Scientist: The target is a DUF4156 domain-containing protein from Gammaproteobacteria: MRIYLSFCTALVLLSGCDAAEPVMVYESRNALQCETTGISPADSVAKLAAENIEVTETYCGRRTGVVYPAACGMGTGTILIHQIAEAELVTARNIGFQEVSELVDLDAGTGYEFVDCEDE

The starting design is a 69-residue minibinder: VKFSKKGLKAYDILRLFKKNGVSKKQAKDLEKVVDIFKEEIEDEDSEDKKFYKKFYKEAKEILKEAKSQ

How does it sit?

Colleague: These structures and outcomes are computed, not measured, and real binding may differ. Helix 1 supplies most contacts. Its Leu8 lies against target Met24, Tyr59 and Phe114, its Leu16 against target Val104 and Leu106, and its Arg15 and Lys19 face target glutamates. The N-terminal loop and helices 2 and 3 also reach the target.

Scientist: What does K2T do in that loop?

Colleague: The modelled interface deteriorates sharply. Lys2 forms a salt bridge with target Glu57, which short, neutral threonine cannot replace. The variant has no reliable pose, however, so contacts cannot establish why the loss is so large.

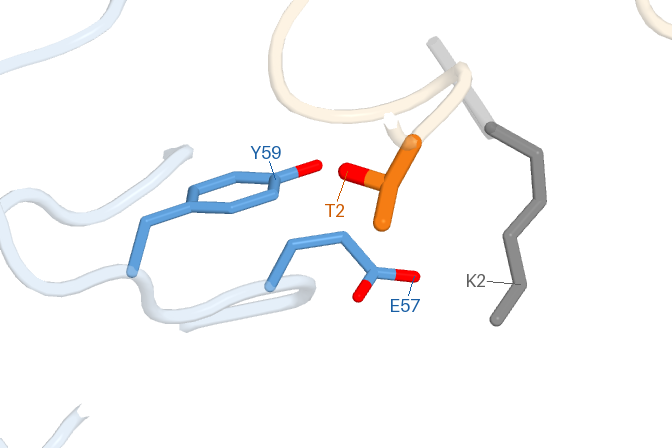
K2T overlaid on the earlier pose, with the old side chain gray, the new one orange, and target Glu57 and Tyr59 blue. The close-ups each come from a single predicted structure, whose polar contacts are dashed; a bond that most other predictions lack is treated as absent in the text.

Scientist: And V1Q with R15H, in helix 1?

Colleague: Expected affinity is essentially unchanged, so the start remains the incumbent. Gln1 keeps a backbone hydrogen bond to target Gln83 but leaves Pro22. His15 trades arginine's salt bridges to target Glu21, Glu86 and Glu99 for a hydrogen bond to Glu99. New contacts from binder Phe3 may compensate.

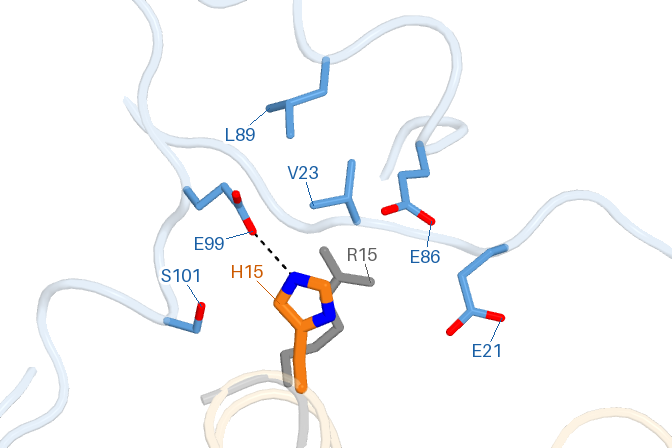
R15H near target Glu21, Glu86 and Glu99.

Scientist: What about V1Q with L16Y?

Colleague: The modelled interface improves, and this design becomes the incumbent. Gln1 only grazes target Gln83, while Tyr16 keeps leucine's partners, target Val104 and Leu106. The broader ring may cover that hydrophobic patch better, though neither substitution is tested alone.

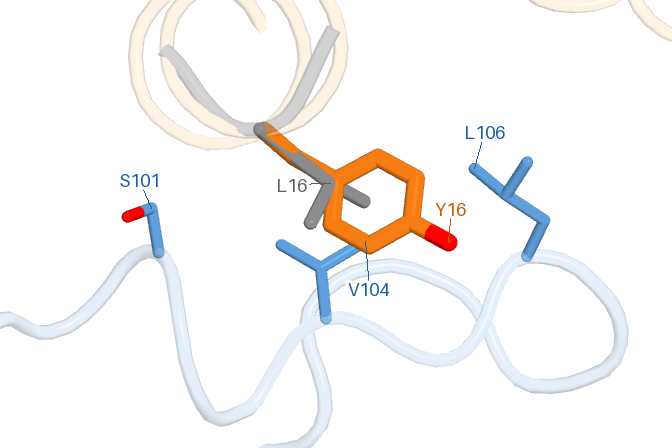
L16Y beside target Ser101, Val104 and Leu106.

Scientist: How about neighbouring F17A?

Colleague: It is expected to enhance affinity and is carried forward. Ala17 gives up phenylalanine's contact with target Leu106, but binder Ile13 and Asp29 now settle against that leucine, and binder Gln26 hydrogen-bonds to target Asp107. Removing bulk plausibly lets the surrounding residues fit closer.

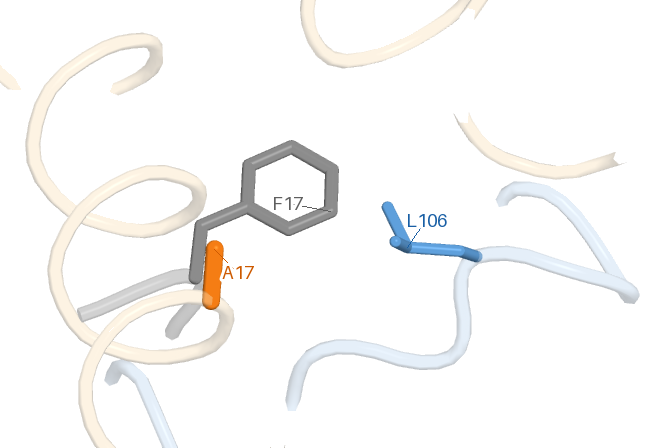
F17A beside target Leu106.

Scientist: What happens with F3V in the loop and I13W in helix 1?

Colleague: Together they are expected to reduce affinity greatly. In the incumbent, Phe3 rests on target Pro22 and Gln83, and Ile13 on target Leu106. The variant cannot be placed reliably. Valine may leave a gap, or tryptophan may crowd its site.

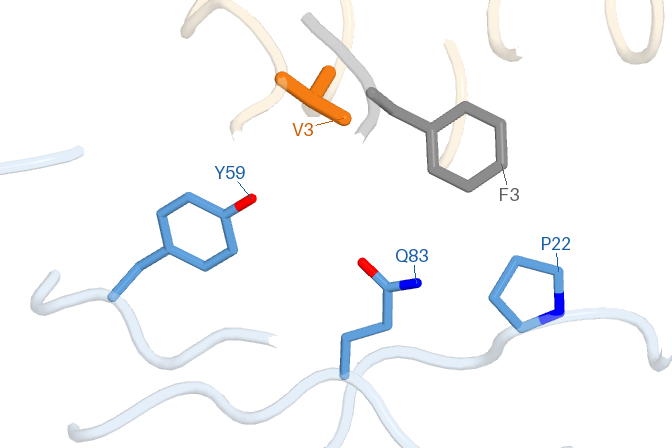
F3V near target Pro22, Tyr59 and Gln83.

Scientist: And L30I, in helix 2?

Colleague: The modelled interface holds level, and the incumbent stays. Neither side chain makes lasting contact with the target, which probably explains why this conservative swap matters little.

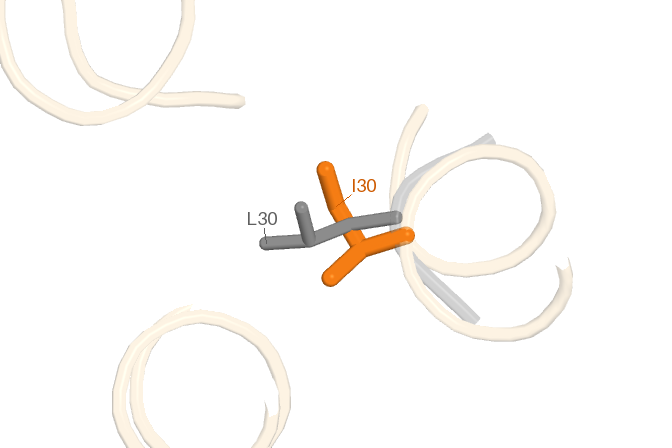
L30I, with no target residue close enough to draw.

Scientist: What does F51W do in helix 3?

Colleague: Predicted affinity hardly moves, so Phe51 stays. Both rings lie against target Ala19, Ala20 and Pro22. Tryptophan also reaches target Glu21, but binder Tyr11 loses its packing against Pro22, perhaps cancelling the gain.

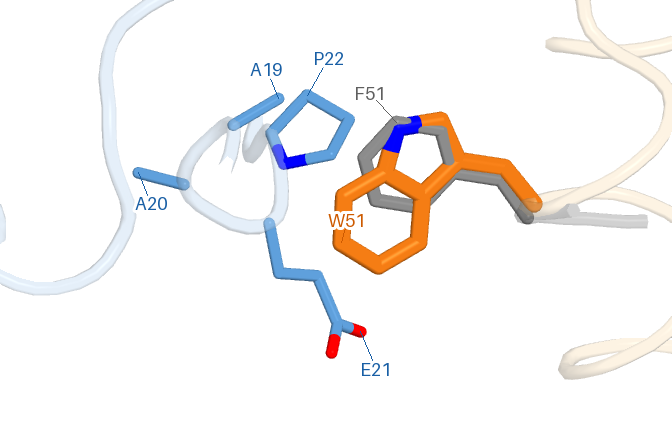
F51W alongside target Ala19, Ala20, Glu21 and Pro22.

Scientist: How do K9L and I13M fare in helix 1?

Colleague: The modelled interface deteriorates. Leu9 still meets target Tyr112 and Phe114, Met13 still meets target Leu106, and both add target Thr110. But leucine cannot make lysine's hydrogen bond to the Tyr112 backbone, and hydrogen bonds to target Gln83 and Asp107 also vanish. The extra packing apparently fails to repay these polar losses.

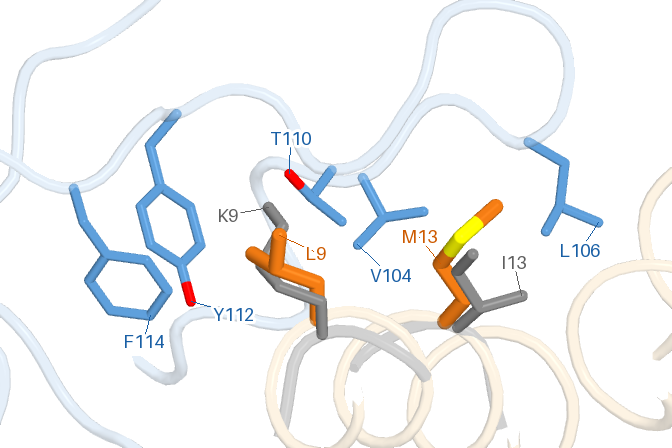
K9L and I13M near target Leu106, Thr110, Tyr112 and Phe114.

Scientist: What about K2N with L8W?

Colleague: Expected affinity is about the same, and neither is kept. Lys2, which in this incumbent simply rests against target Glu57, gives way to an asparagine with no stable contact. Trp8 keeps target Met24 but exchanges Tyr59 and Phe114 for Pro22, Val23 and Gln83. Lys2 is therefore dispensable, at least in this pairing.

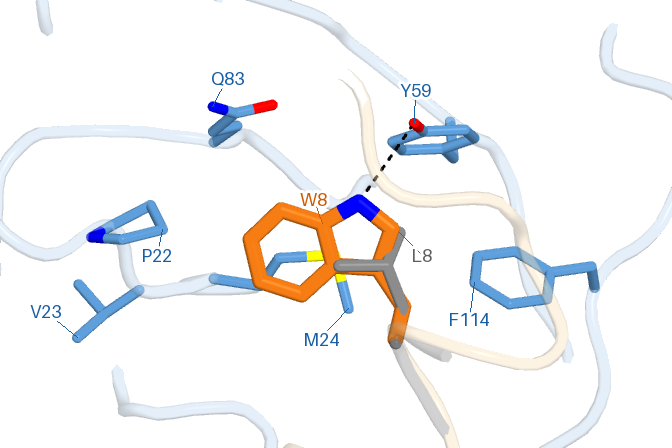
L8W among target Pro22, Val23, Met24, Tyr59, Gln83 and Phe114.

Scientist: And K19Y, in helix 1?

Colleague: The modelled interface deteriorates severely, leaving no dependable pose. Although Lys19 sits near the target's positive Arg93, it forms a salt bridge with target Glu99 and a hydrogen bond with Ser101. Those attractions probably outweigh the repulsion, and a neutral ring cannot supply the charge.

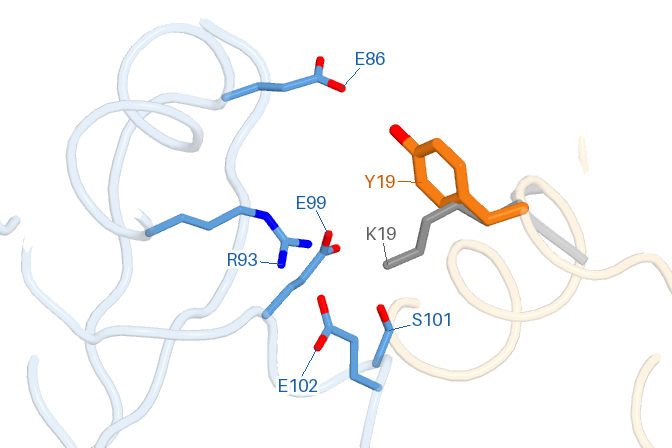
K19Y overlaid on the earlier pose, near target Arg93, Glu99 and Ser101.

Scientist: What comes of D12A with Y16L, in the same helix?

Colleague: The pair is expected to reduce affinity. Asp12 hydrogen-bonds to target Tyr112, whereas alanine merely brushes it. Leu16 still contacts target Val104 and Leu106, but offers less surface than tyrosine. Either change could contribute.

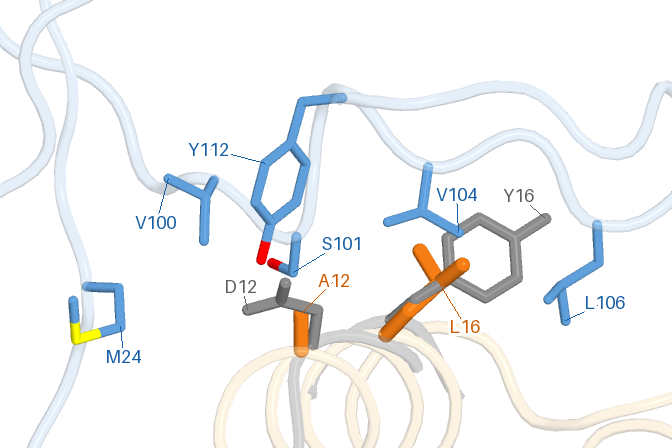
D12A and Y16L near target Val104, Leu106 and Tyr112.

Scientist: And Y11D with R15D, also in helix 1?

Colleague: A large reduction in affinity is expected. Tyr11 hydrogen-bonds to target Glu21 and the Pro22 backbone, while Arg15 pairs with target Glu86 and Glu99. The variant's placement is uncertain, but aspartates would likely be repelled by this acidic surface.

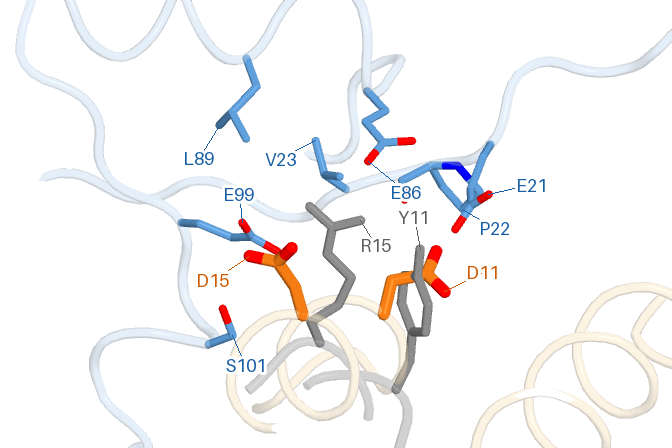
Y11D and R15D overlaid on the earlier pose, near target Glu21, Pro22, Glu86 and Glu99.

Scientist: How about K2H with K19H?

Colleague: The modelled interface deteriorates markedly. His2 loses touch with target Glu57, and His19 only skims target Glu99 and Ser101. Shorter and mostly neutral, histidine seems a poor stand-in for Lys19, although the two effects cannot be separated.

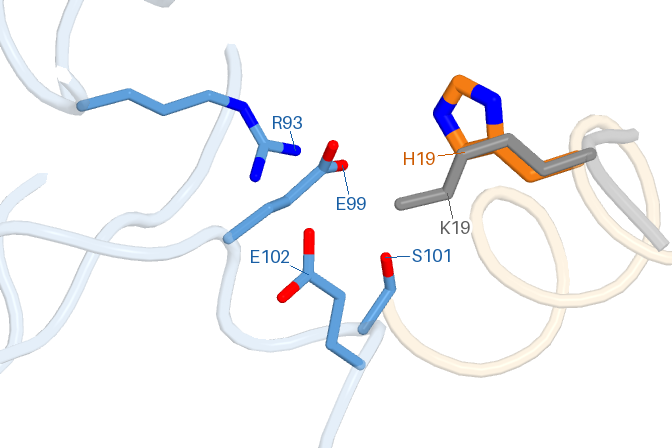
K19H near target Arg93, Glu99, Ser101 and Glu102.

Scientist: What about D12A with R15T?

Colleague: This is expected to reduce affinity substantially, and no trustworthy pose emerges. The substitutions remove the groups that bond to target Tyr112, Glu86 and Glu99. Since histidine at binder position 15 is tolerated in an earlier design, the cause may be threonine's short reach or the combined loss, rather than charge alone.

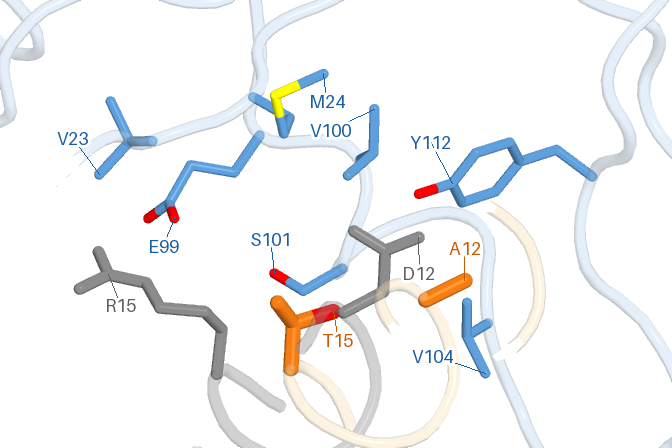
D12A and R15T near target Glu99, Ser101 and Tyr112.

Scientist: And the loop substitutions F3I and V22Y?

Colleague: Here the modelled interface deteriorates steeply. Ile3 makes only glancing contact with target Pro22 and Gln83, where phenylalanine packs, and Tyr22 loses valine's faint touch on target Leu106. Hydrogen bonds to target Gln83 and Asp107 disappear, though binder Lys25 gains a salt bridge to Asp107. Position 3 may prefer a ring, but neither of its replacements is tested alone.

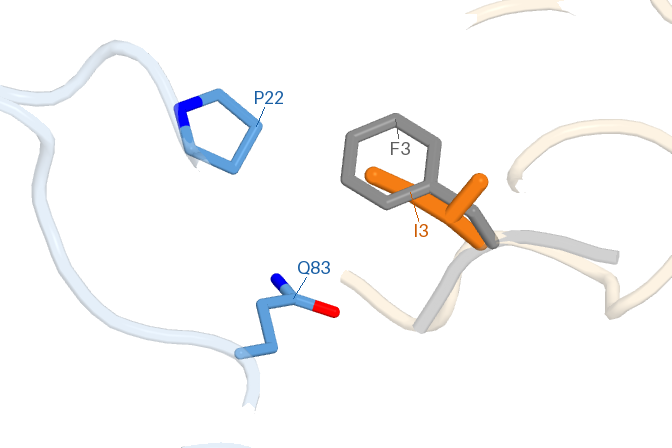
F3I beside target Pro22 and Gln83.

Scientist: What do L8I in helix 1 and F55W in helix 3 do?

Colleague: They are expected to enhance affinity, and both join the incumbent. Ile8 retains leucine's contacts with target Met24, Tyr59 and Phe114. Where Phe55 scarcely reaches target Glu21, Trp55 hydrogen-bonds to it and rests against Pro22. Tryptophan's ring NH, which phenylalanine lacks, offers a plausible explanation, but the gain belongs to the pair.

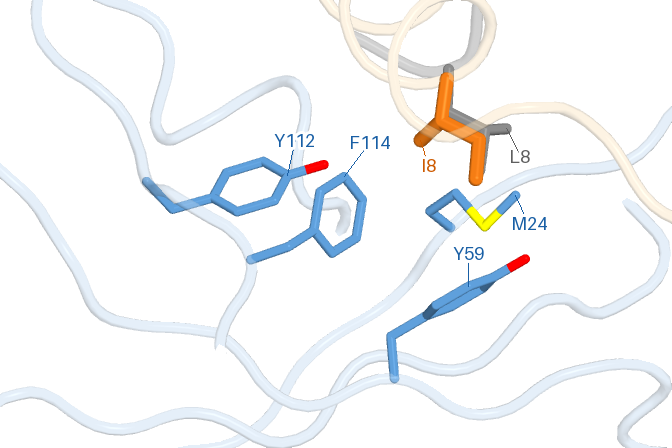
L8I among target Met24, Tyr59, Tyr112 and Phe114.

Scientist: Which design is best overall?

Colleague: The one carrying V1Q, L8I, L16Y, F17A and F55W, whose confidently modelled interface improves greatly on the start: QKFSKKGIKAYDILRYAKKNGVSKKQAKDLEKVVDIFKEEIEDEDSEDKKFYKKWYKEAKEILKEAKSQ

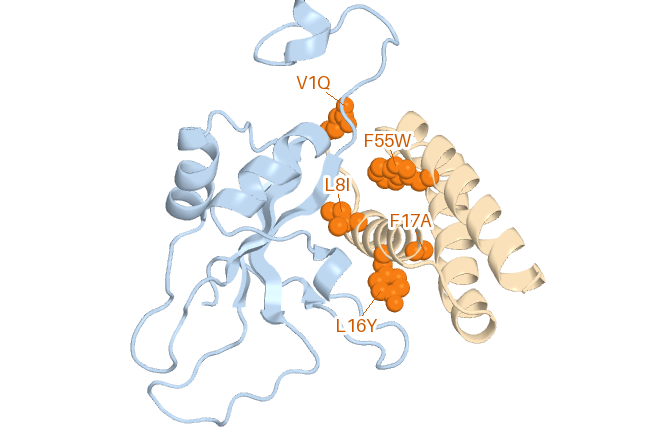
The final complex, with the target pale blue, the binder pale orange and side chains that differ from the start as orange spheres.

Scientist: So what does this target want from a binder?

Colleague: The predictions favor a helix that combines hydrophobic packing with well-placed polar groups. An aliphatic residue at binder position 8 suits target Met24, Tyr59 and Phe114, while binder Ile13 and Tyr16 cover the patch around target Leu106, with a small residue at 17. Binder Lys9 and Asp12 supply hydrogen bonds to target Tyr112. Around target Glu99, the preference is for lysine at binder position 19 and a hydrogen-bond donor with enough reach, such as arginine, at 15. Aromatic rings at binder positions 3, 11, 51 and 55 gather around target Pro22, with Tyr11 and Trp55 also bonding to target Glu21.

They disfavor acids facing the target's glutamates, threonine at binder position 2, smaller branched residues at 3, and trading hydrogen bonds for hydrophobic contact. Many of these preferences come from paired substitutions, so they are less certain for any single position.